The target is a GrpB family protein from Actinomycetes; the sequence shown may be one domain of a longer protein. The binder is an antibody Fv, with its heavy chain called HC and its light chain LC. Structures and binding effects alike are computed by a prediction model: they are reasonable guesses, not measurements.

Target sequence: MPFPDEVRPVAAVDYRPEWPGEFERLSEQLRGALGDLPVAIDHVGSTSVPGLPAKDCIDMQVRVRSIDETRDGALFAAIGFRCRPEPWNHVEVPGGIRCRKLVFAPPIGARPCNVHLRVGAGPNARYALLFRDYL

Starting antibody, HC then LC: VH: EVQLLESGGGLVQPGGSLRLSCAASGFTISNYRMSWVRQAPGKGLELVSDINTPLFNGATYYSDSVKDRFTISRDDSKNTLYLQMNSLRAEDTAVYYCTVSRLFYFAYWGQGTLVTVSS VL: DIQLTQSPSSLSASVGDRVTITCRASQSVDLEGFLKPHWYQQKPGKAPKLLIYRADNLESGVPSRFSGSGSGTDFTLTISSLQPEDFATYYCQHQTLTTATFGGGTKVEIK

In silico complex, binder last:
């Protein structure tokens, strides 16, 4: 569910070749803010698949050694991100295995994006990369 | 290797203006929150201003002592941070350091540039 | 705003001594763990250098004789065996998106 200030993505649009570059700039800035805490930051979701129509919102996955290292995501609030509160954003069940995650909206006025916080060794993080790579 | 090199300090009269520069190398400054920290002679450290990255809307902070007189900015094409200082006062006399922030601490510091505000 | 009070403002100690410096916040800063104060060393005529971030994490390249601890409002920097090169002024610092504060500093003099 978007926050009131977010520009609502209307429909999927044709693939935009600038999406990978936008991801790279967002990823570099997020890595700068988070320091050594991310194991990796990945471009995921439909905007990460060349040629695929998608909503104009960059989905990023931040992989960490544990969500506890981020104080259950409070680190993201401290740098200006907003935790999406809905319960379905807090768990994934890839292949029947429950995996905790968190999802964050960017600061007000930022480029539309979603940050998915996942454990790097978790099946949900691997699943997100596999879906991107097979599409 | 990360390097921060401040310049633009000098002697200036009260009410005058000065622009400090901080040339960065070894990293891209637009990826990091950048700050100016000053130290008056014989005194402690004071955060003057900082500027965040575009992901955070380029948000700026100014201490109350400099608000409305100083302006922080960056030029990504030159990888350079600036501090425009207007309406200078004697209490602005200090060494000004350029810093790179990570998780709300100042990870790297330049050597500093001295600003002296005196008649 | 958060105020940081360091004590003592100065001290003299001998090489080999254990030195402890305190930093007290006017209100709790450890609720989320990552807002805990940081510590810097400044030698005369030089820029400050990061020693410890988030109360107890030693920065790369800093000697293991430096350590930090604390929670809530009370934080300490400890030098377990003071060396001649540790003559300096030490600052604690706290920052959020909306506040930024340094402690007043502690000058360590070697006898």
């Amino acid at each position: 569910m978007p926050f009131p200030d977010e520009v609502r993505p209307v429909a999927a649009v044709d693939y935009r070749p600038e999406w990978p570059g936008e991801f790279e700039r967002l990823s570099e800035q997020l890595r700068g803010a988070l320091g050594d805490l991310p194991v990796a930051i990945d471009h995921v979701g439909s905007t990460s698949v060349p040629g695929l129509p998608a909503k104009d919102c960059i989905d990023m996955q931040v992989r960490v050694r544990s969500i506890d290292e981020t104080r259950d995501g409070a680190l993201f609030a401290a740098i200006g991100f907003r935790c999406r509160p809905e319960p379905w954003n807090h768990v994934e069940v890839p292949g029947g295995i429950r995996c905790r995650k968190l999802v964050f909206a960017p600061p007000i006025g930022a480029r539309p994006c979603n940050v998915h916080l996942r454990v790097g060794a978790g099946p949900n993080a691997r699943y997100a990369l596999l879906f991107r790579d097979y599409l | 290797e990360v390097q921060l090199l401040e310049s633009g300090g000098g002697l200036v009269q009260p009410g005058g203006s000065l622009r400090l520069s901080c040339a960065a190398s070894g990293f891209t400054i637009s990826n990091y929150r950048m700050s100016w920290v000053r130290q008056a002679p014989g005194k402690g450290l004071e955060l003057v201003s900082d500027i965040n990255t575009p992901l955070f809307n380029g948000a700026t902070y100014y201490s109350d002592s400099v608000k409305d007189r100083f302006t922080i900015s960056r030029d990504d094409s030159k990888n350079t941070l600036y501090l425009q200082m207007n309406s200078l006062r004697a209490e602005d006399t200090a060494v000004y350091y350029c810093t790179v922030s990570r998780l709300f601490y100042f990870a790297y510091w330049g050597q500093g540039t001295l600003v002296t505000v005196s008649s | 705003d958060i105020q940081l009070t360091q004590s003592p403002s100065s001290l003299s100690a001998s090489v080999g001594d254990r030195v402890t410096i305190t930093c007290r916040a006017s209100q709790s800063v450890d609720l989320e763990g990552f807002l805990k104060p940081h510590w810097y060393q400044q030698k005369p005529g030089k820029a400050p250098k990061l020693l410890i971030y988030r109360a107890d994490n030693l920065e790369s390249g800093v000697p293991s004789r430096f350590s930090g601890s604390g929670s809530g409002t009370d934080f300490t920097l400890t030098i377990s065996s003071l060396q001649p090169e540790d003559f300096a002024t030490y600052y604690c610092q706290h920052q959020t998106l909306t506040t930024a504060t340094f402690g007043g500093g502690t000058k360590v003099e070697i006898k």

Numbering runs sequentially along each chain as shown, not by an antibody scheme.

The site combines two helical stretches of the target, Arg25 to Leu34 and Glu69 to Ile79, with nearby loops at Gly35 to Leu37, Gly80 to Phe81 and Pro107 to Ala110. Much of it is nonpolar (Leu30, Ala33, Leu34, Leu75, Ala78, Ile79, Phe81), with polar or charged points at Glu28, Gln29, Asp36 and Arg71.

In the starting model, HC CDR2 covers Gln29, Phe81 and the 107–110 loop, and HC Leu103 and Phe104 in CDR3 lie against the helices. LC Phe34 in CDR1 sits over Arg71, Ala74, Leu75 and Ala78.

### Round 1: HC L55D and LC F34L

Together, these mutations are expected to reduce affinity greatly, so the starting design remains the running best. HC Leu55 sits against target Gln29, Leu30 and Phe81, and its backbone hydrogen-bonds to Gln29. LC Phe34 covers Arg71 and the nonpolar helix face. The model no longer places the altered antibody dependably, so its new contacts cannot be read. Asp55 probably suits this spot poorly, since it brings a charge beside Leu30 and Phe81, but the pair leaves the blame undivided.

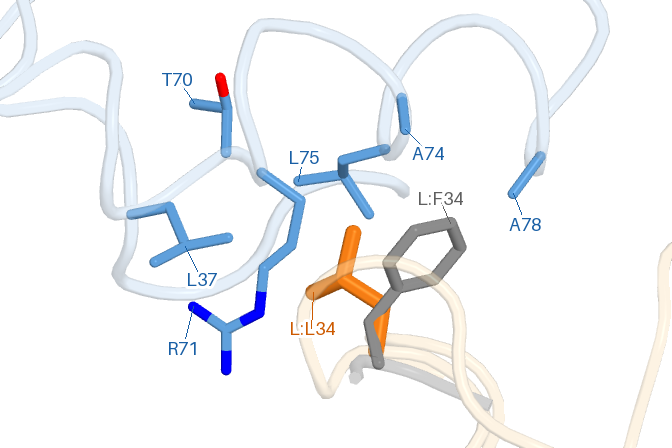
LC F34L, with the old side chain in gray, the new one in orange and target residues including Arg71, Ala74, Leu75 and Ala78 in blue. Each close-up shows one of several predicted models, with close polar atoms joined by dashes; the text follows the consensus of the predictions, so the two can differ.

### Round 2: HC F104L and HC F106Y

Predicted binding is much weaker, and the running best stands. HC Phe104, in CDR3, lies on target Ala78 and Ile79, whereas Phe106 has no lasting target contact. The placement of the variant is again unreliable. Leucine is nonpolar but lacks an aromatic ring, so it may cover Ala78 and Ile79 less fully; a contribution from Tyr106 cannot be excluded.

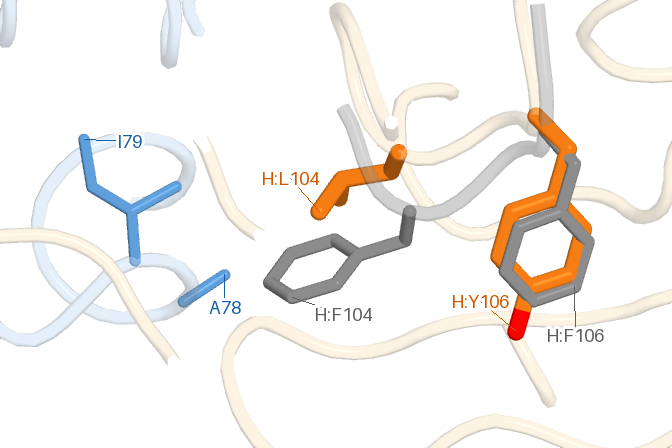
HC F104L and F106Y beside target Ala78 and Ile79.

### Round 3: LC G33H

This single mutation is expected to leave affinity about the same, and it is not carried forward. Gly33, in LC CDR1, makes only fleeting contact with target Arg71; His33 rests against it more firmly. Meanwhile HC Leu103 loses its packing on Ala33. The gain and the loss may roughly offset each other.

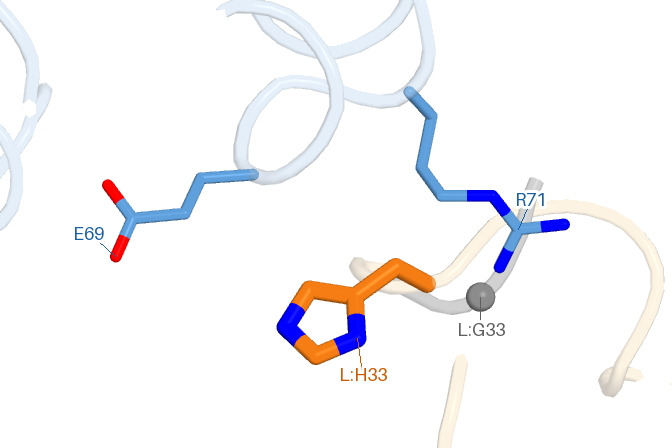
LC G33H near target Glu69 and Arg71.

### Round 4: HC S101T with LC E32I, G33D and F34K

This set is expected to hurt affinity severely, leaving the running best unchanged. HC Ser101 only grazes target Gly32. In LC CDR1, Glu32 contacts Ala74 and hydrogen-bonds to Arg71 through its backbone, while Phe34 packs across Arg71, Ala74, Leu75 and Ala78. No trustworthy arrangement emerges for the variant. Lys34 is a likely problem, placing a positive charge near Arg71 and among nonpolar residues, though four simultaneous changes prevent a firm assignment.

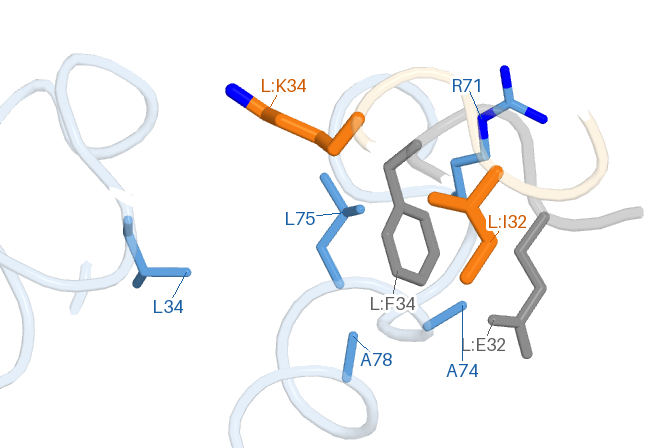
LC E32I and F34K near target Leu34, Arg71, Ala74, Leu75 and Ala78.

### Round 5: LC K36F and LC N57K

Predicted binding is stronger, and both mutations enter the running best. Neither position, one in LC CDR1 and the other in CDR2, has a lasting target contact before or after the change. The differences appear elsewhere: HC Leu103 gains a backbone-to-backbone hydrogen bond with Ala33 but loses packing there, LC Tyr53 gains a hydrogen bond to Asp36, and HC Asn57 loses its bond to the backbone of Ala110. These shifts do not clearly explain the improvement, or show which mutation matters.

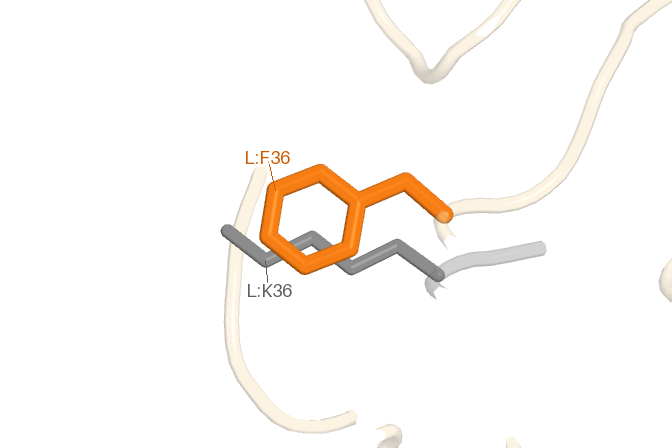
LC K36F, with no target residue close enough to be drawn.

### Round 6: HC P54Y, F56W and N57Y with LC Y53F

The combination is expected to reduce affinity greatly, and none of it is kept. HC Phe56 packs on target Ala33, Ile79, Phe81 and Pro107. Asn57 hydrogen-bonds to the backbone of Ile108 and lies on Gly109; Pro54 makes slight contact with Gln29. LC Tyr53 bonds to Asp36. After the changes, the modelled complex is too uncertain to interpret. The three larger HC side chains may crowd this surface, but their effects cannot be separated from the loss of the Tyr53 hydroxyl.

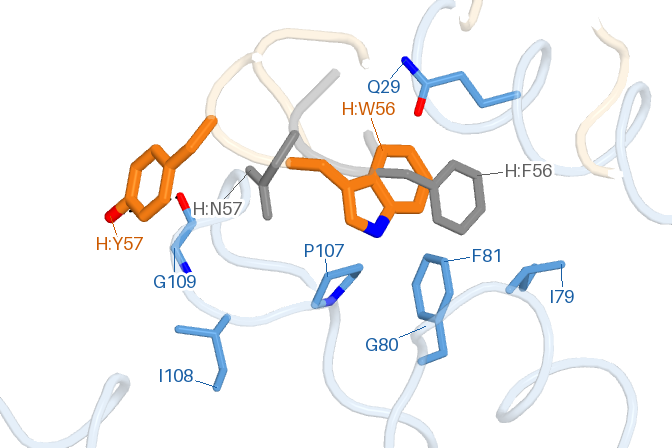
HC F56W and N57Y near target Gln29, Ile79, Phe81, Pro107, Ile108 and Gly109.

### Round 7: HC N31H, Y32T and L55Y with LC F34Y

Predicted binding is much weaker, so the running best carries on as before. In HC CDR1, Asn31 packs on target Glu28 and Tyr32 on Gly32. HC Leu55 covers Gln29, Leu30 and Phe81, while LC Phe34 now touches Glu69, Thr70, Arg71 and Leu75. The variant has no dependable pose to compare. One possible reason is that Tyr55 is bulkier and more polar than the leucine it replaces, but any of the four mutations could contribute.

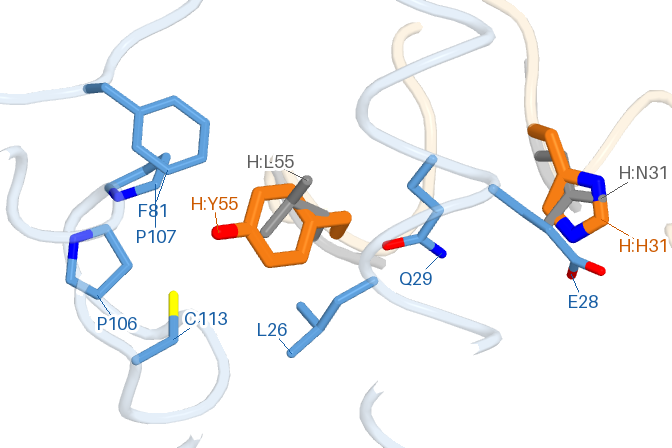
HC N31H and L55Y near target Leu26, Glu28, Gln29, Phe81 and Pro107.

### Round 8: HC F56L and LC Y53F

This pair is expected to hurt affinity badly; the running best is retained. HC Phe56 normally packs on target Ala33, Ile79, Phe81 and Pro107, and LC Tyr53 both packs on and hydrogen-bonds to Asp36. The model loses confidence in how the altered antibody sits. Phe53 lacks the hydroxyl needed for a side-chain hydrogen bond to Asp36, which may matter, but Leu56 also gives up an aromatic ring, and the two effects are not isolated.

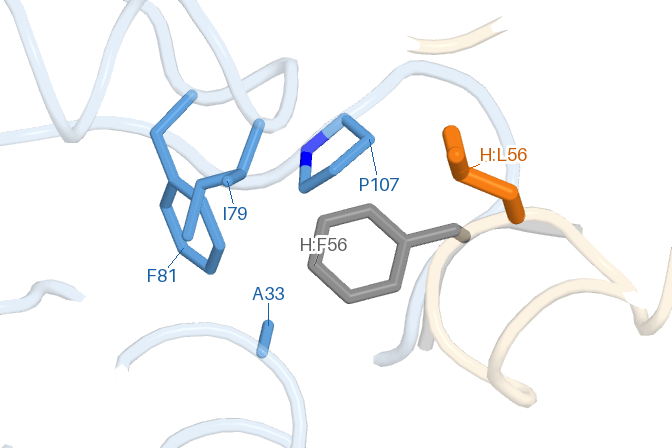
HC F56L near target Ala33, Ile79, Phe81 and Pro107.

### Round 9: LC F34M and LC R54K

Predicted binding drops sharply, and neither mutation is adopted. LC Phe34 packs on target Glu69, Thr70, Arg71 and Leu75, while Arg54, in CDR2, forms a salt bridge with Asp36. The variant's contacts cannot be judged from its uncertain pose. Lysine keeps the positive charge, so charge loss is not the explanation; methionine's lack of an aromatic ring may be, although the pairing leaves this open.

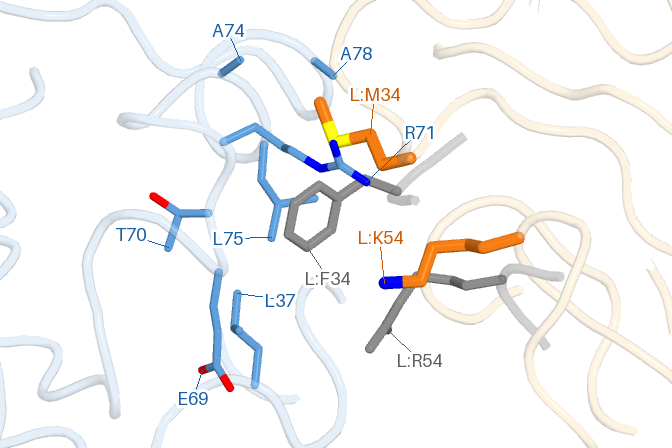
LC F34M and R54K near target Leu37, Glu69, Arg71, Ala74, Leu75 and Ala78.

### Round 10: HC F56Y and N57F with LC F34H and R54K

These four mutations are expected to reduce affinity greatly, and the running best is untouched. They alter the Phe56 packing, Asn57's bond to the Ile108 backbone, LC Phe34's cover of the 69–75 stretch and Arg54's salt bridge with Asp36. Once more, no reliable pose shows what replaces them. Tyr56 keeps the ring but adds a polar hydroxyl among largely nonpolar neighbors, a plausible drawback that this grouping cannot isolate.

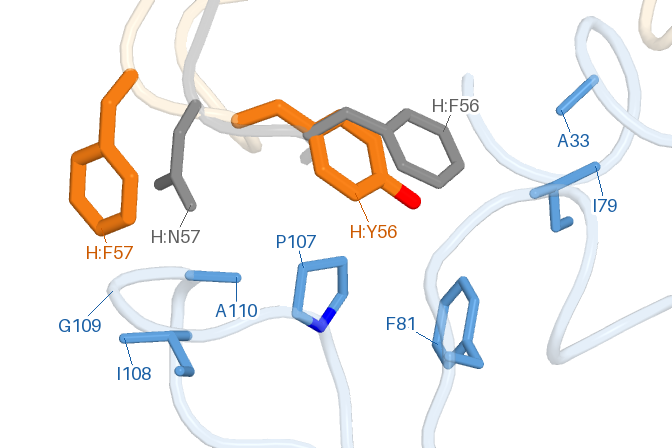
HC F56Y and N57F near target Ala33, Ile79, Phe81, Pro107, Ile108, Gly109 and Ala110.

### Round 11: HC L103V

Alone, this mutation is expected to hurt affinity severely, so Leu103 stays. It lies in HC CDR3, packing on target Leu75 and sharing a backbone-to-backbone hydrogen bond with Ala33. Val103 packs on Leu34 instead, and both earlier contacts disappear. LC Tyr53 also loses its bond to Asp36, and LC Leu97 its packing on Ala78. Valine's shorter side chain probably fills this part of the interface less well.

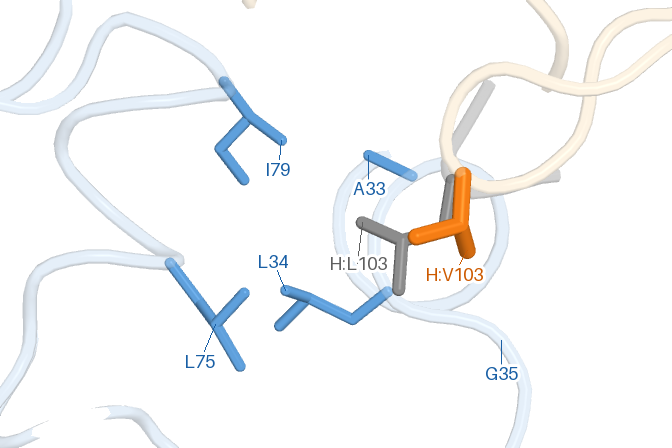
HC L103V near target Ala33, Leu34, Gly35, Leu75 and Ile79.

### Round 12: HC S30Y and HC L55F

Predicted binding is much weaker, and the running best does not change. HC Ser30 barely meets target Gln29, while Tyr30 packs on it. Phe55 reaches Leu26, Gln29, Phe81, Pro107 and Ala110, but gives up Leu30 and the backbone hydrogen bond to Gln29. LC Phe34 gains packing on Ala78. With so many contacts added, the contact list does not account for the size of the drop; the lost hydrogen bond is only a possible factor.

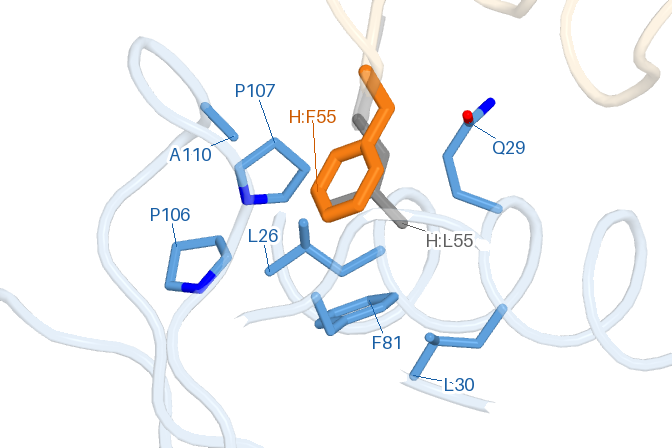
HC L55F near target Leu26, Gln29, Leu30, Phe81, Pro107 and Ala110.

### Round 13: LC V29L, E32V, F36E and A100S

This set is expected to enhance affinity, and all four mutations join the running best. LC Glu32 starts with a salt bridge to target Arg71; Val32 merely brushes Ala77. Glu36 takes over, forming a salt bridge with Arg71 where Phe36 has no lasting contact. Leu29 touches Arg71 lightly, and Ser100 remains away from the target. HC Asn57 regains its bond to the Ala110 backbone, though LC Phe34 loses packing on Arg71 and Leu75. Opposite charges suit the Glu36–Arg71 pairing, but the gain belongs to the set.

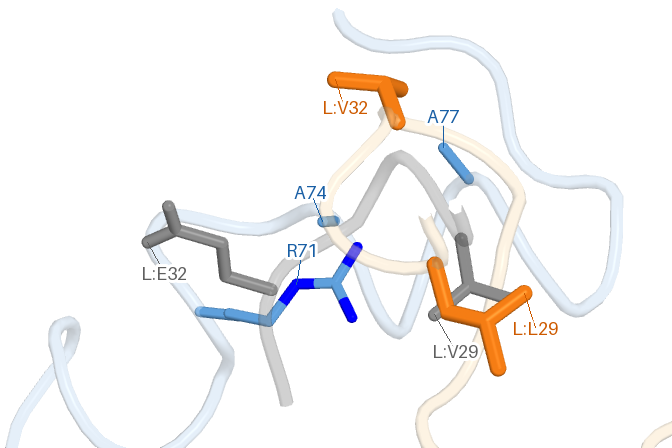
LC V29L and E32V near target Arg71, Ala74 and Ala77.

### Round 14: HC N57V

Predicted binding is stronger with this single mutation, which becomes part of the running best. HC Asn57 hydrogen-bonds to the backbones of target Ile108 and Ala110 and packs on Gly109. Val57 gives up those bonds and packs on Gly109 and Ala110. Minor contacts from HC Asn31 and Pro54 to Gln29, and from Arg102 to Gly35, also fade. A compact nonpolar side chain may simply suit this small, nonpolar patch better.

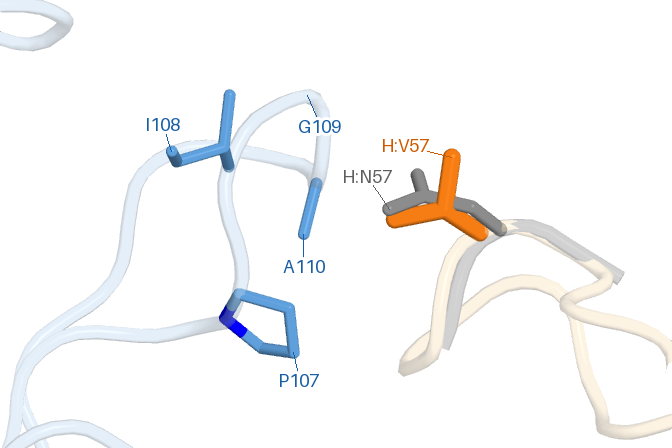
HC N57V near target Pro107, Ile108, Gly109 and Ala110.

### The final design and what the site favors

The overall best is the round 14 design, whose predicted binding is far stronger than the start's. It carries HC N57V and LC V29L, E32V, K36E, N57K and A100S.

Final sequence, HC then LC: VH: EVQLLESGGGLVQPGGSLRLSCAASGFTISNYRMSWVRQAPGKGLELVSDINTPLFVGATYYSDSVKDRFTISRDDSKNTLYLQMNSLRAEDTAVYYCTVSRLFYFAYWGQGTLVTVSS VL: DIQLTQSPSSLSASVGDRVTITCRASQSLDLVGFLEPHWYQQKPGKAPKLLIYRADKLESGVPSRFSGSGSGTDFTLTISSLQPEDFATYYCQHQTLTTSTFGGGTKVEIK

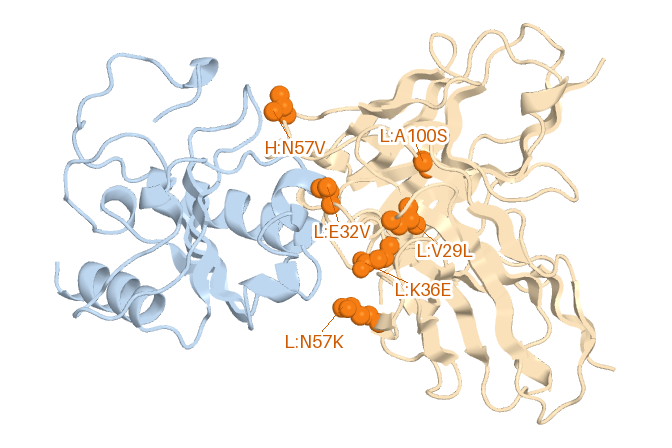
The whole final complex, with the target in pale blue, the binder in pale orange and side chains that differ from the start as orange spheres.

The predictions favor a nonpolar HC core. Leu103 has the clearest support, because shortening it to valine alone is costly. Phe56 and Phe104 supply aromatic packing around Ala33, Ala78, Ile79 and Phe81, and every replacement tried there accompanies a large loss, though always alongside other mutations. Leu55 follows the same pattern: aspartate, tyrosine and phenylalanine all appear in much weaker combinations.

At HC 57, beside Gly109 and Ala110, compact valine is favored over asparagine. Tyrosine and phenylalanine occur only in unfavorable groups, so bulk there is a caution, not a settled fault.

On LC, the predictions favor keeping Phe34 near Leu75; leucine, lysine, tyrosine, methionine and histidine all come with large losses, none tested alone. An acidic residue at position 36 can pair with Arg71, and Glu32 then appears dispensable. Tyr53 and Arg54 are sensibly retained near Asp36, although their separate importance remains unproven.